# Designing a minibinder against a nucleotidyl transferase domain protein

The target is a polymerase nucleotidyl transferase domain-containing protein from Enterobacteriaceae.

Target sequence: MMNLSVITEAVCDIILEHCLYGVRVYLFGSALKSIDEANDIDILIVGYVPDVILLRMKINKLQLILPIHLMIISDMEELELDFIENVGGRLLSF

Starting binder, 67 residues: SRAALLQILDHLLAQIDPEEPNAEELAAIVKRVKAGEATEADIERARRDGSPDAKLLLTIYNKLQQQ

Here is the predicted structure of the unmutated complex.
């Protein structure tokens, strides 16, 4: 059984190193309630991601038990949607 | 605005991973939402999907209905 905080910390470290000028990173979906019952880990990145393919490859190398699903939206898209609040996203450490 | 929401649908469509088992069906629903042709069945299917892409689609759809 993997610890949610360990998983999210590892994923966030990779994201924040990749995105030098800063992004906001949130957890949403079923893992917020129970990692043991979740089918995947849903991560929202709000901001600019320079090379999405490379970022996905780096995260896939963690070889976590659960898939990591990355959703990426810009700051302007979030302003239009208020997606974080709509899905109840939790800000991860930064 | 409606134009901004439609552009976000285009970005969503580009983001859907074609290797996901439900990607083709979800992409088709995204296209029908963009065209104003989505049915109640399409929306219910997106709700059952529950994926991050489906959640974003439903968020955009609800905003479009408020226009």
């Amino acid at each position: 059984m993997m610890n949610l905080s360990v998983i999210t910390e590892a994923v966030c470290d990779i994201i924040l190193e990749h995105c030098l000028y800063g992004v906001r990173v949130y957890l949403f979906g079923s893992a917020l309630k129970s990692i043991d019952e979740a089918n995947d880990i849903d991560i929202l990145i709000v901001g600019y991601v320079p090379d999405v393919i490379l970022l996905r490859m780096k995260i896939n190398k963690l070889q976590l038990i659960l898939p990591i699903h990355l959703m990426i939206i810009s700051d302007m898209e979030e302003l239009e949607l208020d997606f974080i609040e709509n899905v109840g996203g939790r800000l991860l450490s930064f | 605005s409606r134009a901004a929401l439609l552009q976000i649908l285009d970005h969503l469509l580009a983001q859907i991973d074609p290797e996901e088992p439900n990607a083709e069906e979800l992409a088709a629903i995204v296209k029908r939402v963009k065209a104003g042709e989505a049915t109640e069945a399409d929306i219910e299917r997106a709700r059952r999907d529950g994926s991050p892409d489906a959640k974003l689609l439903l968020t955009i759809y609800n905003k479009l209905q408020q226009q």

The site spans target strands (D42 and H69 to I73), helices (R56, E77, E80, L81, F83, N86, V87) and loops (F28, D40). Binder helix 1 lies against the acidic target residues E77 and E80, while helix 4 covers a hydrophobic patch around target M71, L81 and F83.

All structures and binding effects here come from computational prediction, not laboratory experiments. Mutations are always in the binder, and each variant is built on the best design so far.

## 1. L5R, I8K and L56M

In helix 1, L5 touches target E80, and I8 touches target E77, E80 and L81. In helix 4, L56 rests on target M71 and F83. The mutations yield a binder predicted to grip less firmly than the starting design, which stays.

R5 and K8 form salt bridges with target E80 and E77 respectively, and M56 adds contact with target L81. However, binder H11 loses its hydrogen bond to E77, so new charge pairs may come at a neighbor's expense.

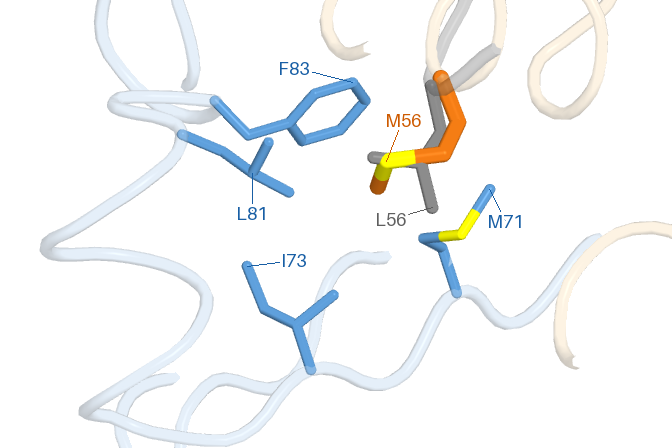
L56M near target M71, L81 and F83, with the old side chain gray, the new one orange and target residues blue. The close-ups each come from a single predicted structure, whose polar contacts are dashed; the text follows the consensus of the predictions, so the two can differ.

## 2. L56I

Only L56, on target M71 and F83, changes here. Versus the starting design, this variant is predicted to be the weaker binder.

Isoleucine touches the same residues, so the contacts do not explain the loss. Its branch near the backbone may fit less comfortably.

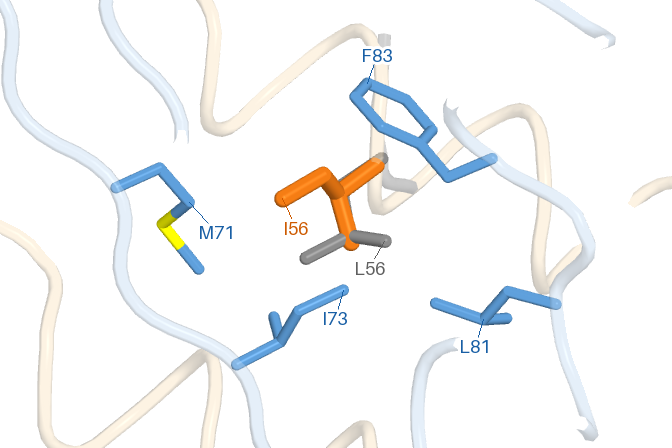
L56I beside target M71, I73, L81 and F83.

## 3. L56G

Glycine removes the side chain resting on target M71 and F83. Following L56G, the binder is expected to bind far less tightly than the starting design.

No reliable binding pose emerges. Glycine probably leaves the hydrophobic patch uncovered and may loosen helix 4.

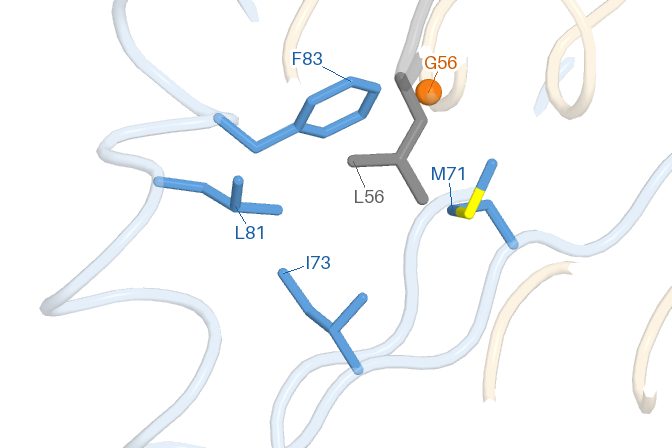
L56G with target M71, I73, L81 and F83.

## 4. S1Y, T59H and I60F

S1 makes a backbone hydrogen bond to target E80. In helix 4, T59 touches target L81 and F83 and hydrogen-bonds to target N86, while I60 also touches L81. The computed effect is strongly unfavorable for binding, so the starting design remains.

The binder's placement becomes uncertain. Bulky rings may crowd the interface, though no single mutation can be blamed.

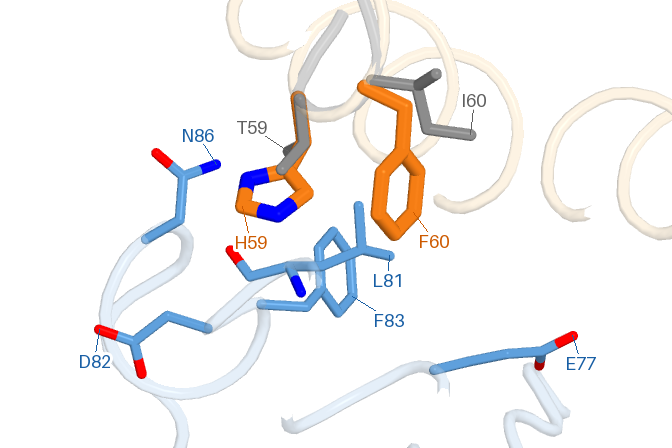
T59H and I60F, laid onto the earlier design's pose, near target L81, F83 and N86.

## 5. I8A, E19S and P52A

I8 contacts target E77, E80 and L81, loop residue E19 has no lasting target partner, and P52 in helix 4 touches target F28 and D42. The predicted consequence is strengthened binding, and this becomes the best design so far.

A8 only grazes target E77, against which binder H11 now packs. A52 keeps target F28, and S19 stays unengaged. Smaller side chains may let the helices settle better, but the individual contributions cannot be separated.

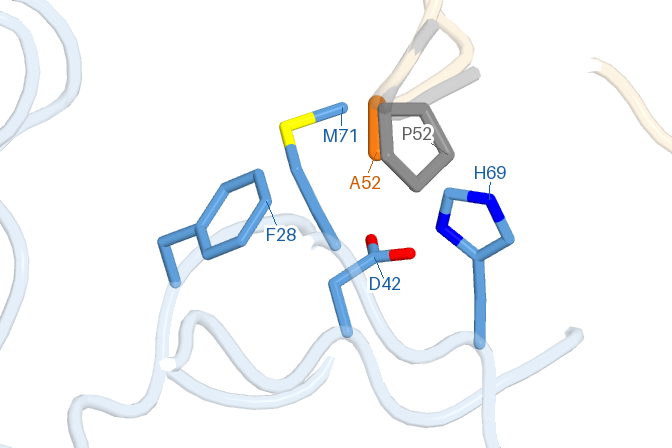
P52A near target F28, D42, H69 and M71.

## 6. A4R, H11R and Q15I

Along helix 1, A4 currently has no stable target contact, H11 hydrogen-bonds to target E77, and Q15 hydrogen-bonds to the backbone of target I72. These mutations give a binder modelled to grip far less firmly than the best design so far.

The complex has no dependable arrangement, plausibly because both hydrogen-bonding residues are replaced at once.

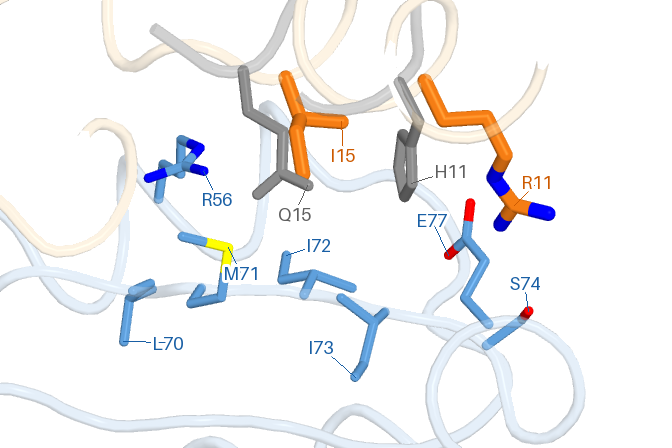
Q15I and H11R near target R56, I72 and E77.

## 7. E20R

E20, in a binder loop, just brushes target H69. Versus the best design so far, the E20R variant is predicted to be the stronger binder, and it is carried forward.

R20 forms a salt bridge with target D40 and lies against H69. Reversing the charge likely turns a poor neighbor for an aspartate into a partner long enough to reach it.

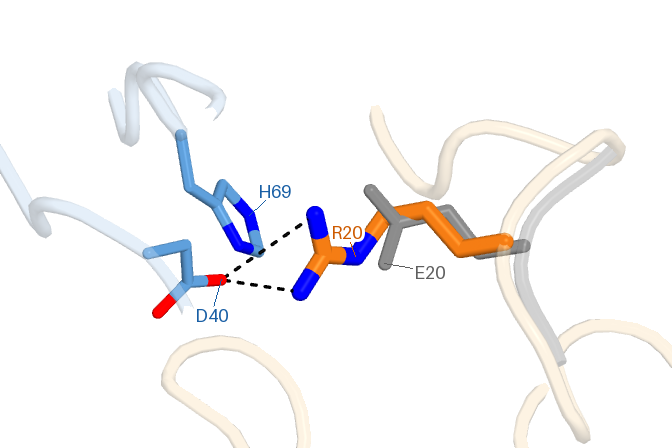
E20R beside target D40 and H69.

## 8. D53T

D53 in helix 4 hydrogen-bonds to target H69. With threonine here, the binder is expected to bind less tightly than the best design so far.

T53 merely skims target M71. Binder L12 gains contact with M71, and binder R20 gains a hydrogen bond to H69 but loses its salt bridge to target D40. The aspartate may help organize this polar cluster.

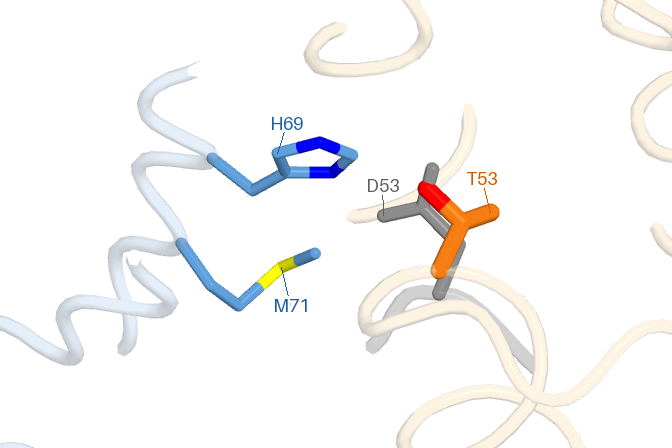
D53T beside target H69 and M71.

## 9. R20Q

R20 pairs with target D40 and leans on target H69. The modelled effect of neutral glutamine is unfavorable for binding, so arginine stays.

Q20 finds no steady partner. Binder D53 also loses its hydrogen bond to H69, and binder K55 loses contact with target V87. Arginine thus appears to steady the interface beyond its own loop.

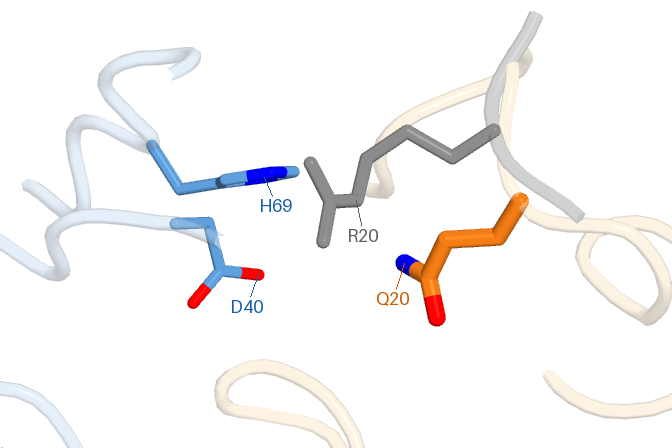
R20Q with target D40 and H69.

## 10. A4R, A8E and Q15F

A4 lightly touches target E80, A8 sits against target E77, and Q15 bonds to the backbone of target I72. The computed consequence is greatly weakened binding relative to the best design so far.

No convincing pose is found. Phenylalanine cannot supply glutamine's hydrogen bond, and E8 may repel target E77, but neither effect is isolated.

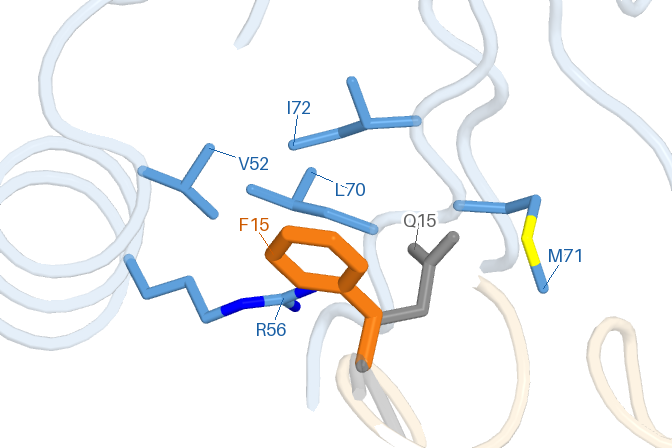
Q15F near target V52, R56, L70 and I72.

## 11. D53E

D53, which hydrogen-bonds to target H69, is lengthened by one carbon and keeps its charge. D53E yields a binder predicted to hold the target far less firmly than the best design so far.

E53 lies against target M71 instead, and binder R20 loses both target D40 and H69. Negative charge alone seems insufficient: this cluster probably depends on aspartate's exact reach.

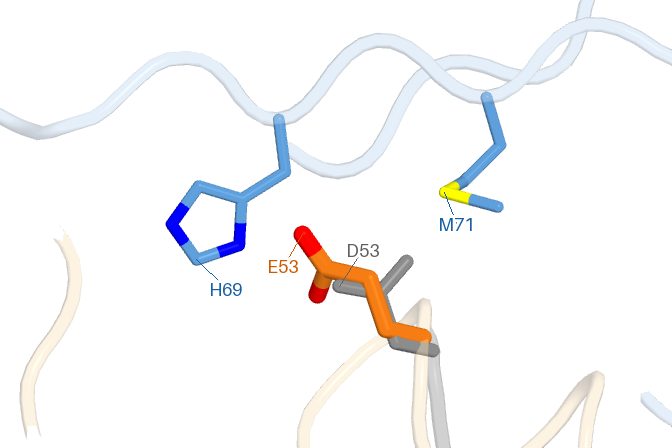
D53E next to target H69 and M71.

## 12. Q7K, D53S and L56Y

Q7 in helix 1 grazes target E77, D53 bonds to target H69, and L56 covers target M71 and F83. Against the best design so far, this variant is predicted to be much the weaker binder.

Y56 adds target I73 and L81 and hydrogen-bonds to E77, while binder R20 gains a hydrogen bond to H69. K7 has no lasting contact, and S53 only brushes M71. Losing aspartate or accommodating tyrosine may outweigh the additions.

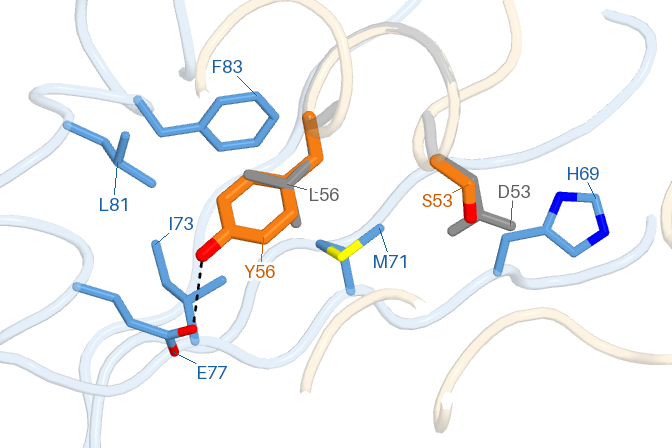
L56Y and D53S among target H69, M71, E77 and F83.

## 13. Q15M

Q15 hydrogen-bonds to the backbone of target I72, and methionine is similar in size but nonpolar. Following Q15M, the binder is expected to bind far less tightly than the best design so far.

It can no longer be placed with confidence. This single change suggests that glutamine's amide anchors helix 1 to the target strand, which also fits variants 6 and 10.

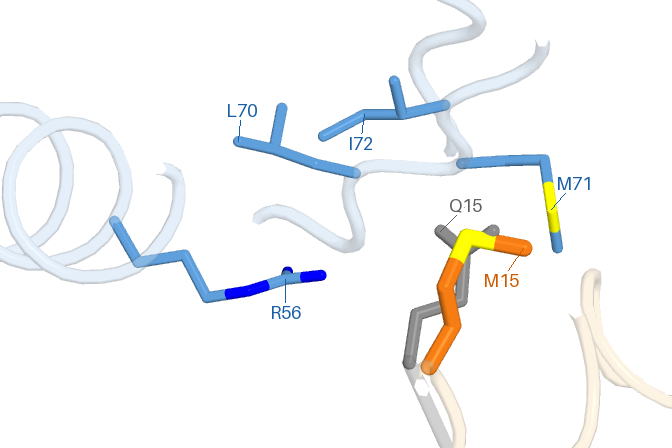
Q15M near target R56, L70, M71 and I72.

## 14. S1T

S1, at the binder's N-terminus, makes a backbone hydrogen bond to target E80. The predicted effect of S1T is unfavorable for binding, so serine is retained.

T1 keeps that bond, and the contacts offer no explanation for the difference.

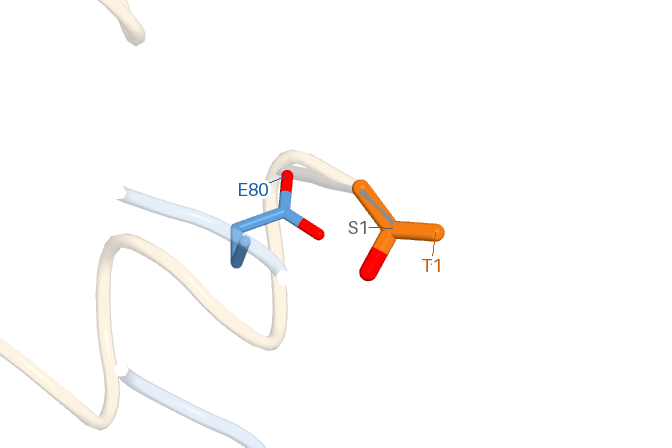
S1T beside target E80.

## 15. L56M

L56 still rests on target M71 and F83, and methionine now replaces it without other changes. The modelled consequence is strengthened binding, making this the best design so far.

M56 keeps both partners. Binder R20 gains a hydrogen bond to target H69, while binder A8 eases away from target E77. A flexible, unbranched chain may fit the patch better than leucine or isoleucine. In variant 1, the accompanying mutations or the different background may have hidden this benefit.

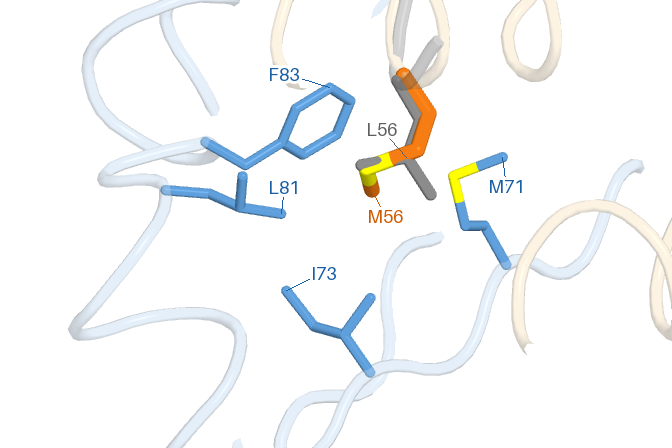
L56M among target M71, I73, L81 and F83.

## 16. L5F, A8R and D53N

L5 contacts target E80, A8 skims target E77, and D53 both touches and hydrogen-bonds to target H69. The mutations yield a binder computed to grip far less firmly than the best design so far.

F5 adds target L81, and R8 pairs with E77 and bonds to the backbone of target I72. Yet binder H11 loses E77, binder A4 loses E80, and N53 only grazes target M71. As in variant 1, a positive residue at position 8 may displace H11, though losing aspartate could also account for the result.

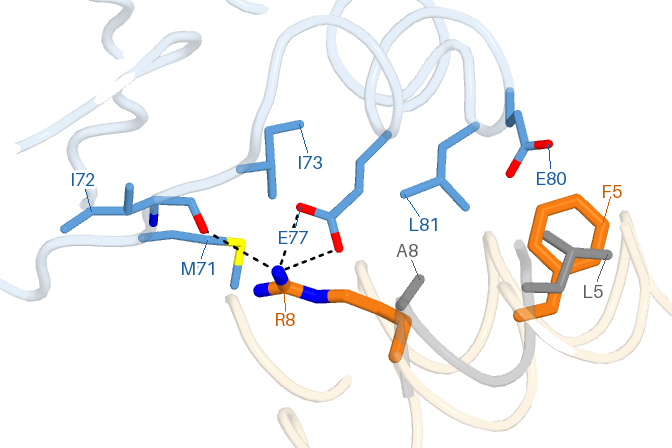
L5F and A8R near target I72, E77, E80 and L81.

## 17. S1G, A8L and A52Q

S1 has its backbone bond to target E80, A8 scarcely meets target E77, and A52 sits against target F28 and H69. Versus the best design so far, this variant is predicted to be a far weaker binder.

Its position on the target is unresolved. Larger residues at 8 and 52 may obstruct a close approach, although S1G could contribute.

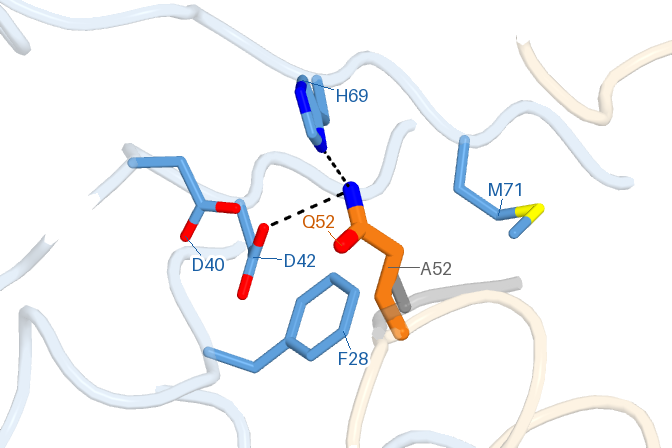
A52Q near target F28, D40, D42 and H69.

## 18. R20F

R20 forms a salt bridge with target D40 and both touches and hydrogen-bonds to target H69. Following R20F, the binder is expected to bind less tightly, so arginine stays.

F20 still lies against H69, and binder K55 gains contact with target F28. Packing apparently cannot replace arginine's polar interactions.

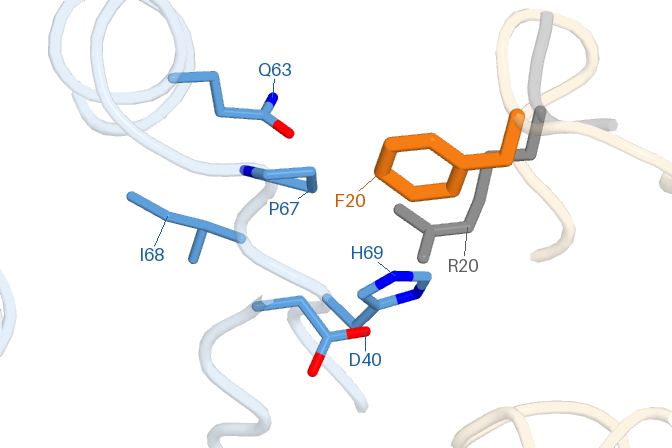
R20F near target D40, P67, I68 and H69.

## What the predictions favor

The best design overall carries I8A, E19S, E20R, P52A and L56M. It is predicted to bind far better than the starting design, with a confidently modelled interface.

Final sequence: SRAALLQALDHLLAQIDPSRPNAEELAAIVKRVKAGEATEADIERARRDGSADAKMLLTIYNKLQQQ

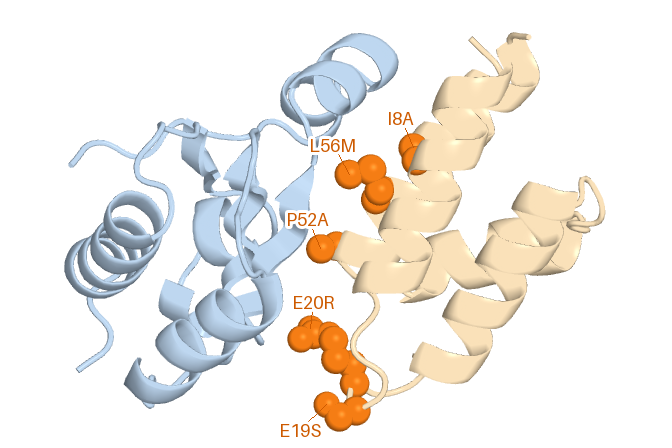
The final complex, with the target pale blue, the binder pale orange and side chains that differ from the start as orange spheres.

The predictions favor precise polar contacts along the target's strands. These call for glutamine at binder position 15, bonding to the target's I72 backbone and, in the final complex, target R56. They also call for arginine at 20, reaching target D40 and H69, and aspartate at 53, bonding to the same histidine.

Over target M71 and F83, binder position 56 does best with a flexible hydrophobic chain: methionine leads leucine, which leads isoleucine and glycine. Binder K55, T59, I60 and K63 cover the adjoining target helix, while S1, A4, L5 and H11 meet target E80 or E77. Of these, only S1 is tested alone. Alanines at 8 and 52 are favored too, though only as part of a group of mutations.

The predictions argue against replacing binder Q15, removing the charge at 20, altering D53 even conservatively, or emptying position 56. More tentatively, they disfavor rings at 59 and 60, and salt bridges to target E77 that cost binder H11 its hydrogen bond.